# Swaps in an antibody Fv against a DUF211 protein

The target is a DUF211 domain-containing protein from Thermoprotei.

Target sequence: MIKRLVLDVLIPIKGPSIVDIAENLSRVKGVNAVNITVKEVDVETQNIIVVIEGENIDFGETRVLIEELGGVIHSVDQVVAGKKIVEVPREIYEEL

Starting heavy (HC) and light (LC) chains, each numbered sequentially: VH: QVQLVQSGSEVKKPGASVTVSCKASGYTSTEYLIHWVRQAPGQGLEWIGWIFINNGNTNYGQKFEDRVSMTRETSISTAYMELRSLRSDDTAVYYCLTIQFEGLIRPSYWGQGTLVTVSS VL: DIQMTQSPSTLSASVGDRVTITCRASQTIDYQLAWYQQKPGKAPNILIYKASNLQNGVPARFSGGGSGTEFTLTISGLQPDDFATYYCQQSRLLLLTFGQGTKVEIK

Backbone model:
């Protein structure tokens, strides 16, 4: 069971707003929360970080919805699965 | 290449339910959405909701949330929309449709429509 | 939510006329607007996407313009096949929203 996805997503500058993307994704069954942060902006596109938390997040559905909104998943930066969320402290990340 | 074929017209009485089917061909996977819209006689297009075919997850318009159920049978590539507690203002042509991804957000393929008539 | 308002609701015109249909969005949708043509008893067919791009197979007499909140569909040299109902649709959000339609009738 996927409880968190952290996605690096590319959207056109003339595409939908991050507010609209968050609203659409928050309506998905199994999604409890959505956070979108702009990472980078260039001339034609923005890179956004999309964090989705919930109980049973479907990656295929998430991908298709992002694509229908005009975005492209560049990478999947984090996946948290299982019965609970396990956070990685910054100190422990260096040992990994 | 995607094609959507809907079930035939229906005549129903107030208080009844109707189920419209939508068979999809031309897809190579189950990872797609089917949207449902309707059009009352002489009126515009009204969005009802969508279903993600792979997992069956749905998103309904607020107006329909209490009366609509969308399901699917992936083995025969068919989506279903049930509308319950019918009333006369539910008389409409019901369409299924899908969106082709080409950097666009637009309905690309439409079913032929299913007329549902609700009358005493 | 994004509401789409078309004008006029009905338009009477003759073959050869230039007609213009207007669509207004309740908030900016940049260029994310599509135009559809619907004939009686048929599903809508797309004409224009991203405000001004003609779909393959659509005659050049159709053109789209505008951005932000104000959009137009223009038919230059109306033909008998063009008497139909036209809808705009915002293409920015998955909660599909259509204008109420504009019927183009023979004068």

None of these binders has been made or assayed, so all structures and binding outcomes are predictions.

## HC F52L and LC L94M/L95T

Q: How does HC F52L with LC L94M/L95T rate for predicted binding?

A: Very harmful, most likely. In the starting design, our first template, HC Phe52 rests against target Gly60, Glu61 and Val64, LC Leu94 against target Leu65 and Leu69, and LC Leu95 against target Arg27. The candidate cannot be placed reliably. Disturbed hydrophobic packing is a plausible cause, but no single swap can be blamed.

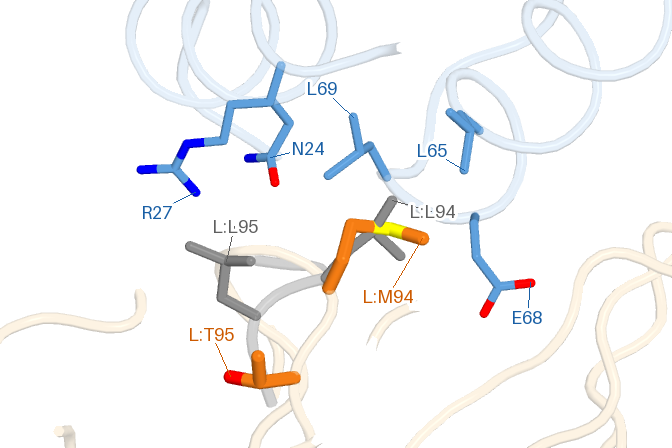
LC L94M/L95T near target Arg27, Leu65 and Leu69, with old side chains gray, new ones orange and target residues blue. Dashes in these pictures mark polar contacts in a single prediction; only those that persist from model to model count as bonds in the text.

## HC L104F

Q: Is the HC L104F candidate predicted to bind more strongly?

A: No, it appears comparable. HC Leu104, in CDR-H3, has no steady contact, while phenylalanine reaches target Pro12. Aromatic rings pair well with proline, but this contact brings no clear gain, and the template stays.

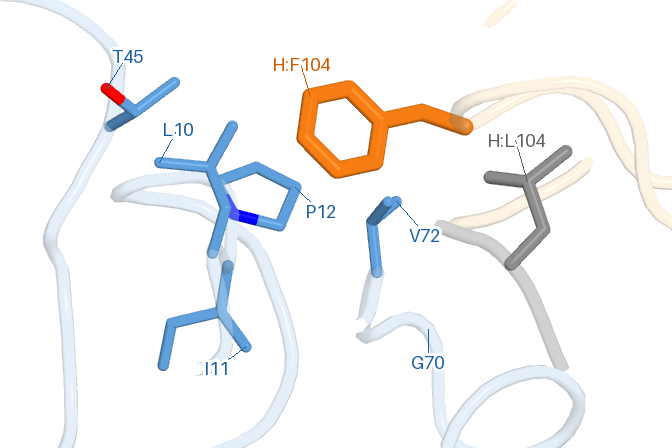
HC L104F near target Pro12 and Val72, with the old binder laid onto the new pose.

## HC T30N/L104F and LC D30N

Q: Is predicted binding lower or higher after HC T30N/L104F with LC D30N?

A: Higher, and this becomes the template. HC Phe104 now meets target Pro12 and Val72, while HC residue 30 makes no steady contact either way. LC Asn30 grazes target Gly15, Pro16, Ser17 and Asp20, and LC Gln32 gains a hydrogen bond to the target's Leu69 backbone. Removing a negative charge near that aspartate may help, though the credit cannot be divided.

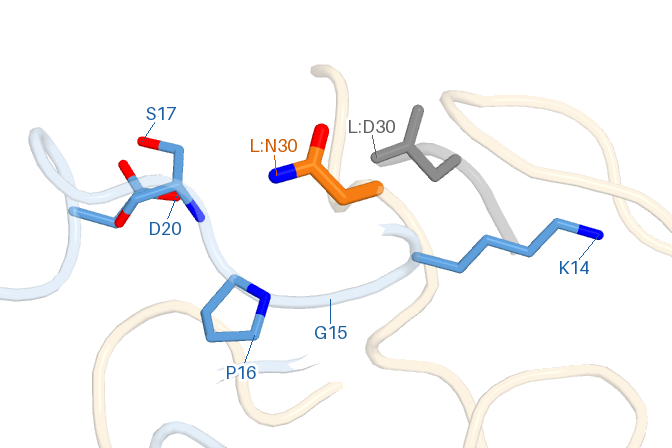
LC D30N beside target Lys14 to Ser17 and Asp20.

## HC N57D/I99V/F101L

Q: Is HC N57D/I99V/F101L bad news for predicted binding?

A: Yes, and the template stays. HC Asn57, in CDR-H2, hydrogen-bonds to target Glu61; aspartate loses that bond and puts like charges together. HC Val99 lies against target Glu68, and HC Leu101 keeps the phenylalanine's contacts with target Glu67 and Glu68. HC Arg106 loses its bond to the target's Glu68 backbone, though some contacts form elsewhere. Repulsion is the likeliest culprit, but it is not tested alone.

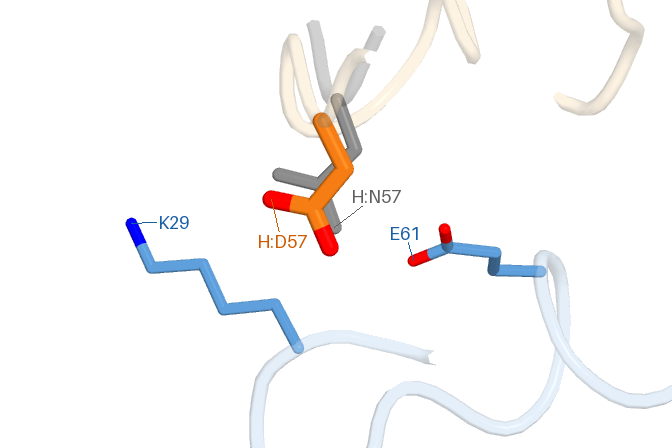
HC N57D beside target Lys29 and Glu61.

## LC S91H

Q: How does LC S91H stack up against the template on predicted binding?

A: Roughly level, so it is not kept. Serine and histidine at this CDR-L3 position both only brush target Glu68. The LC Leu94 backbone gains a hydrogen bond to target Asn24, without evident benefit.

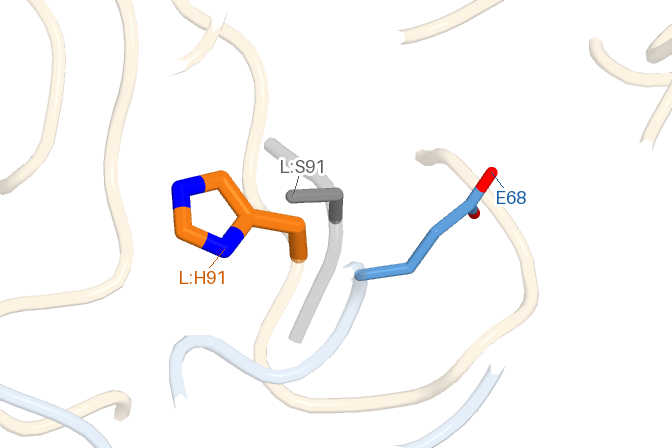
LC S91H beside target Glu68.

## HC N54G

Q: After HC N54G, is the binder expected to bind more or less avidly?

A: More avidly, it seems, and the swap joins the template. Neither residue makes steady contact with the target. Elsewhere, LC Gln32 settles against target Pro16, and the LC Leu94 backbone bonds to target Asn24. Glycine tolerates backbone angles that strain other residues and may relax CDR-H2, but the contacts alone do not explain the gain.

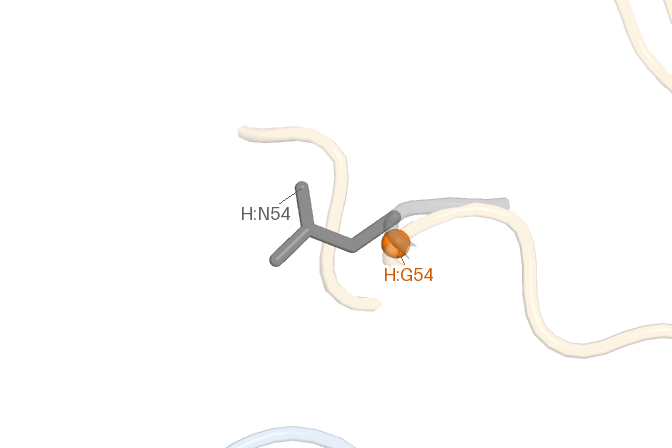
HC N54G, with no target residue close enough to draw.

## HC E31D/G103L and LC N30K

Q: How does HC E31D/G103L with LC N30K rate for predicted binding?

A: Harmful, most likely, so the template stays. HC Asp31 keeps the salt bridge to target Arg63, and HC Leu103 reaches target Pro12 and Val72, where glycine only skimmed the valine. LC Lys30 loses the asparagine's light contact with target Asp20. LC Gln32 and Leu94 lose their hydrogen bonds to target Leu69 and Asn24, respectively, which may outweigh the added packing.

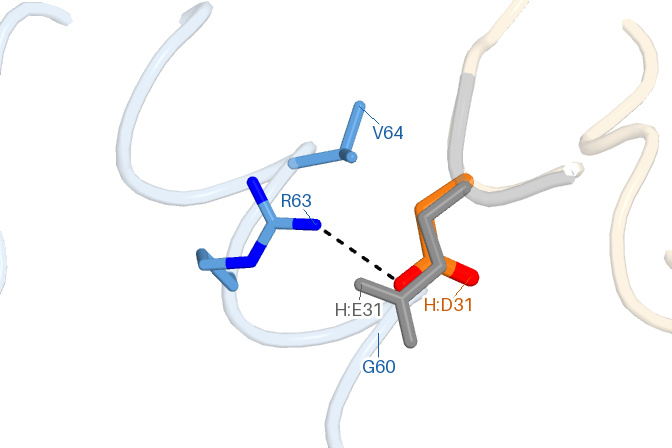
HC E31D near target Gly60, Arg63 and Val64.

## HC F104L

Q: Is the HC F104L candidate predicted to bind more strongly?

A: No, it appears to bind more weakly, and phenylalanine stays. In this template the ring covers target Leu10, Ile11, Pro12 and Val72, whereas leucine holds no steady contact. Since introducing phenylalanine alone is neutral in the starting design, its value probably depends on the rest of the binder seating it on this hydrophobic patch.

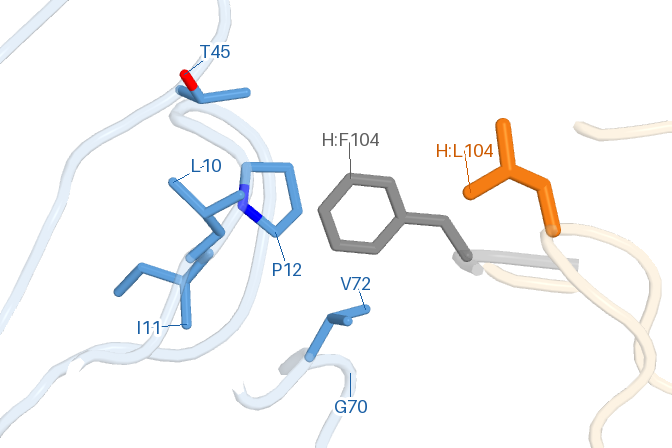
HC F104L near target Leu10, Ile11, Pro12 and Val72.

## HC F101W and LC Y31F/R92N

Q: Is predicted binding lower or higher after HC F101W with LC Y31F/R92N?

A: Lower, and the template stays. LC Asn92 replaces arginine's salt bridge to target Asp20 with a hydrogen bond. HC Trp101 bonds to the target's Glu67 backbone but leaves Glu68, and LC Phe31 forms a backbone hydrogen bond with target Lys14 but leaves Gly15. HC Phe104 also slips off target Val72. The new bonds may not repay the lost charge pair and packing.

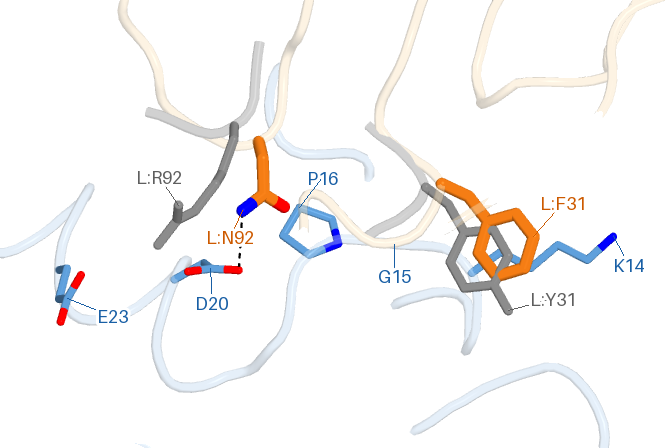
LC Y31F/R92N near target Lys14, Asp20 and Glu23.

## HC N55Y

Q: Does HC N55Y spell bad news for predicted binding?

A: Yes, it does, and asparagine stays. HC Asn55 hydrogen-bonds to target Asp58 and Glu61, while tyrosine merely leans on the aspartate. A new bond from LC Asn30 to target Asp20 does not rescue the candidate. This acidic pair seems to favor a compact hydrogen-bond donor over a bulky ring.

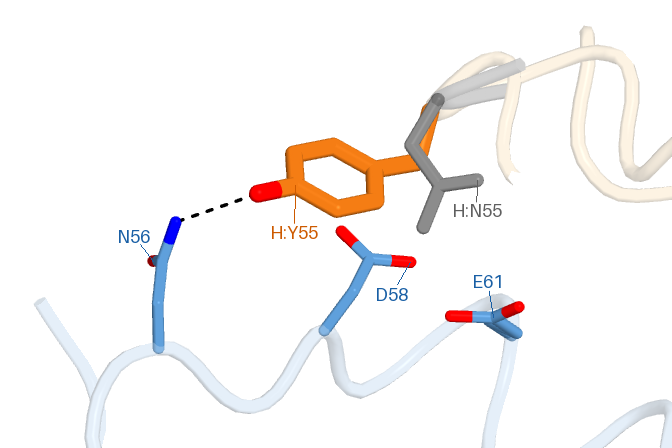
HC N55Y near target Asn56, Asp58 and Glu61.

## HC E31M

Q: How does HC E31M stack up against the template on predicted binding?

A: Roughly level, so glutamate stays. Methionine keeps the contact with target Gly60 but gives up the salt bridge to target Arg63. HC Phe104 gains target Thr45, while HC Leu33 loses target Leu65. The bridge appears dispensable, perhaps because water competes for its charges.

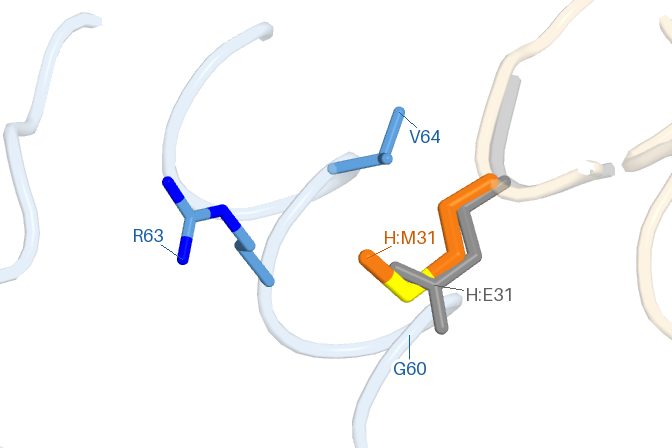
HC E31M near target Gly60, Arg63 and Val64.

## HC Y32M and LC Y31K/L94Y

Q: After HC Y32M with LC Y31K/L94Y, is the binder expected to bind more or less avidly?

A: Much less avidly, it seems, and no dependable binding position emerges. The template stays. In it, HC Tyr32 grazes target Val64, LC Tyr31 lies along target Lys14 and Gly15, and LC Leu94 nestles against target Asn24, Leu65 and Leu69. Tyrosine could crowd the leucine's site, and the new lysine could repel the target's lysine, but these effects cannot be separated.

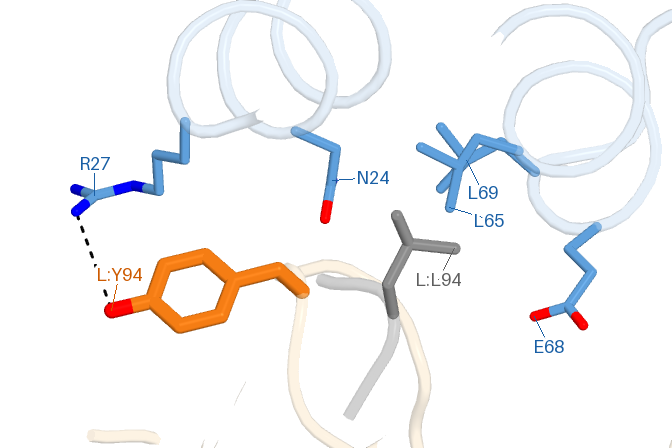
LC L94Y near target Asn24, Leu65 and Leu69.

## HC W50Y and LC L93I/L94I

Q: How does HC W50Y with LC L93I/L94I rate for predicted binding?

A: Very harmful, most likely, and none is kept. HC Trp50 presses on target Leu65, which the smaller tyrosine only skims. LC Ile93 loses a faint contact with target Glu23, and LC Ile94 keeps target Asn24 and Leu65 but loses Leu69. HC Phe104 and LC Gln32 also lose packing. Isoleucine branches closer to the backbone than leucine, so the result suggests that shape matters here as well as hydrophobicity.

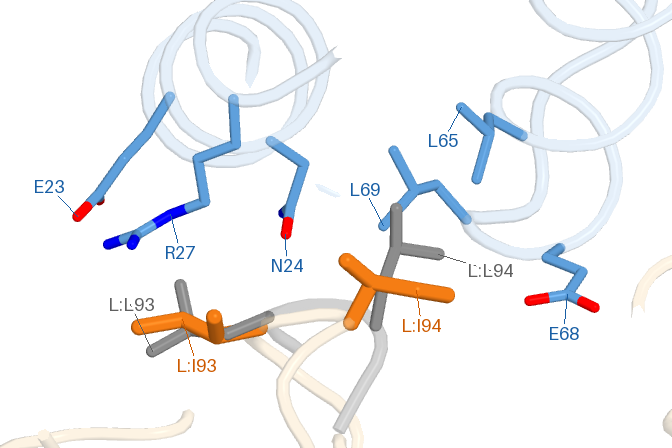
LC L93I/L94I near target Glu23, Asn24, Leu65 and Leu69.

## HC E31M/I99N and LC L94N

Q: Is the candidate with HC E31M/I99N and LC L94N predicted to bind more strongly?

A: No, it appears far weaker and cannot be placed with confidence, so the template stays. HC E31M is neutral alone, which points toward the asparagines. HC Ile99 only brushes target Glu68, whereas LC Leu94 sits against target Leu65 and Leu69. A polar amide suits those leucines poorly, although HC I99N could also disturb CDR-H3.

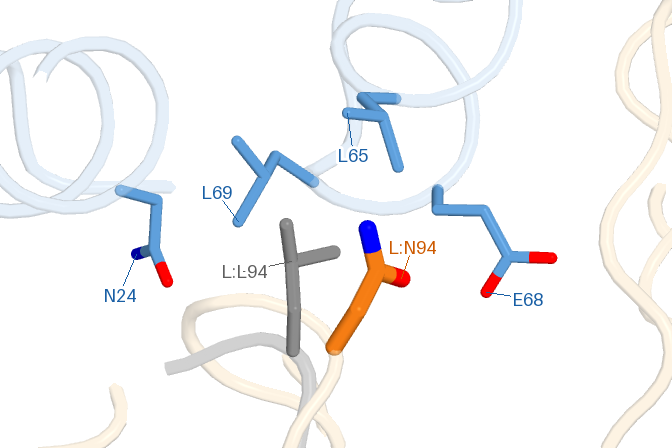
LC L94N near target Leu65 and Leu69, with the candidate laid onto the earlier design's pose.

## HC L33F

Q: Is predicted binding lower or higher after HC L33F?

A: Higher, and this becomes the template. In CDR-H1, phenylalanine keeps leucine's contacts with target Val64, Leu65 and Glu68 and adds Glu61, probably filling this helix face better. The binder shifts, moving HC Phe101 off target Glu67 and onto Pro12, Pro16 and Leu69. The gain comes despite HC His35 losing its hydrogen bond to target Glu68 and HC Glu31 leaving target Gly60.

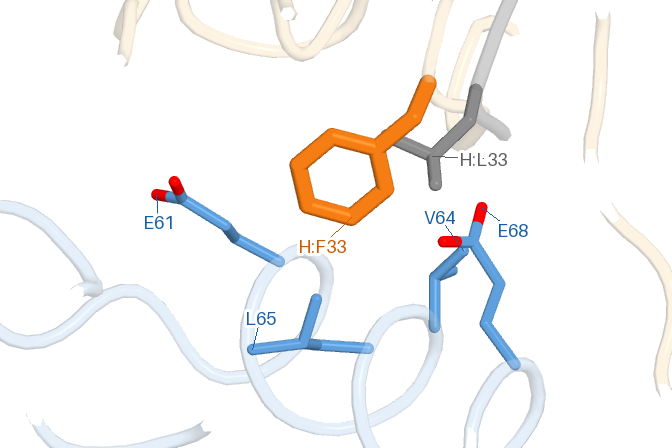
HC L33F near target Glu61, Val64, Leu65 and Glu68.

## HC E102Q/I105V and LC S91H

Q: Is HC E102Q/I105V with LC S91H bad news for predicted binding?

A: Yes, very bad news, and the template stays. HC Ile105 lies against target Pro16 and Leu69, contacts the shorter valine loses. HC residue 102 has no steady contact either way, and LC His91 just grazes target Leu69. HC Phe101 leaves target Pro12 and Pro16, and HC Trp50 leaves target Leu65. CDR-H3 seems to be unseated, though this candidate cannot show which swap is responsible.

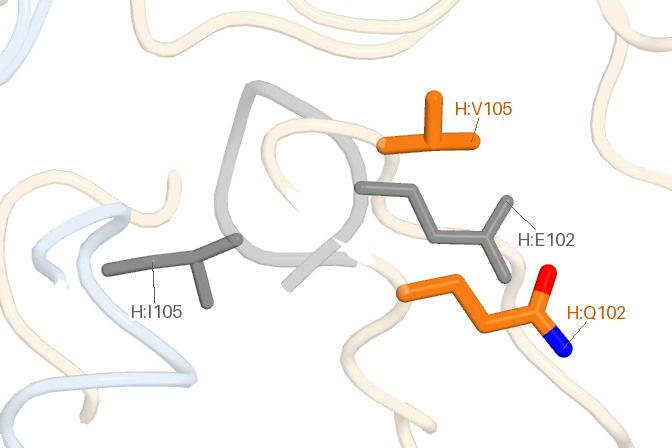
HC E102Q/I105V, with the old binder laid onto the new pose and no target residue close enough to draw.

## HC S108D

Q: How does HC S108D stack up against the template on predicted binding?

A: Behind it, so serine stays. Neither residue steadily touches the target, yet HC Phe101 loses target Pro12 and Pro16. A new charge at the base of CDR-H3 may alter how the loop sits.

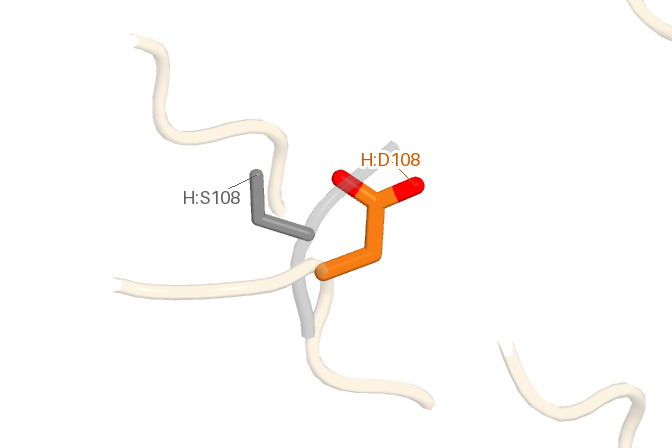
HC S108D, with no target residue close enough to draw.

## HC E102Q

Q: After HC E102Q, is the binder expected to bind more or less avidly?

A: Much less avidly, it seems, and glutamate stays. Neither side chain has a steady target contact. Still, HC Phe101 trades target Pro12 and Pro16 for Glu67, and HC Ile99 loses target Glu68, while LC Tyr31 gains target Lys14. The glutamate may help hold CDR-H3 in shape. This swap could by itself account for the drop with HC E102Q/I105V and LC S91H.

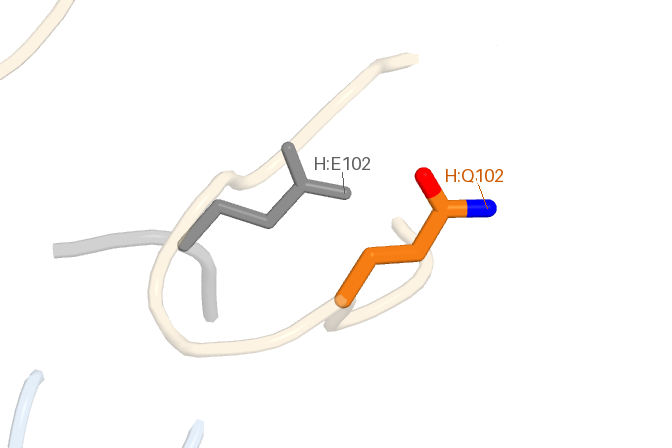
HC E102Q, with the old binder laid onto the new pose and no target residue close enough to draw.

## The resulting design

The best design carries HC T30N/L33F/N54G/L104F and LC D30N. It is predicted to bind far better than the start, with moderate confidence in the modelled interface.

Final sequences: VH: QVQLVQSGSEVKKPGASVTVSCKASGYTSNEYFIHWVRQAPGQGLEWIGWIFIGNGNTNYGQKFEDRVSMTRETSISTAYMELRSLRSDDTAVYYCLTIQFEGFIRPSYWGQGTLVTVSS VL: DIQMTQSPSTLSASVGDRVTITCRASQTINYQLAWYQQKPGKAPNILIYKASNLQNGVPARFSGGGSGTEFTLTISGLQPDDFATYYCQQSRLLLLTFGQGTKVEIK

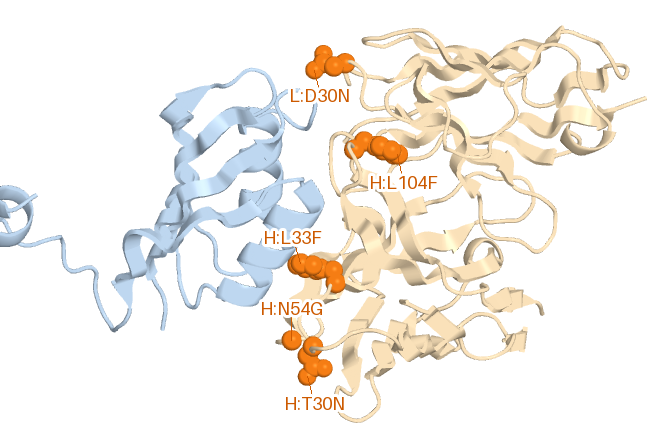
The final complex, with the target pale blue, the binder pale orange and side chains that differ from the start as orange spheres.

## What this target wants

The predictions favor large hydrophobic side chains on the target helix bearing Val64, Leu65 and Leu69, supplied by HC Phe33, Trp50 and Phe52 and LC Leu94. Every candidate replacing LC Leu94 fares far worse, though always alongside other swaps. HC Phe101 and Ile105 extend the packing to the target's Pro12 and Pro16 region. HC Phe104 helps in an intermediate template but has no steady contact in the final model.

At the polar edges, the models favor small amides at HC 55 and 57, facing target Asp58 and Glu61, and probably arginine at LC 92, facing target Asp20 and Glu23. The salt bridge from HC Glu31 to target Arg63 looks optional.

They disfavor a bulky ring at HC 55 and, less certainly, an acid next to target Glu61. Residues without target contacts also count: the predictions favor glycine at HC 54, glutamate over glutamine at HC 102, and serine over aspartate at HC 108, probably through their effects on loop shape.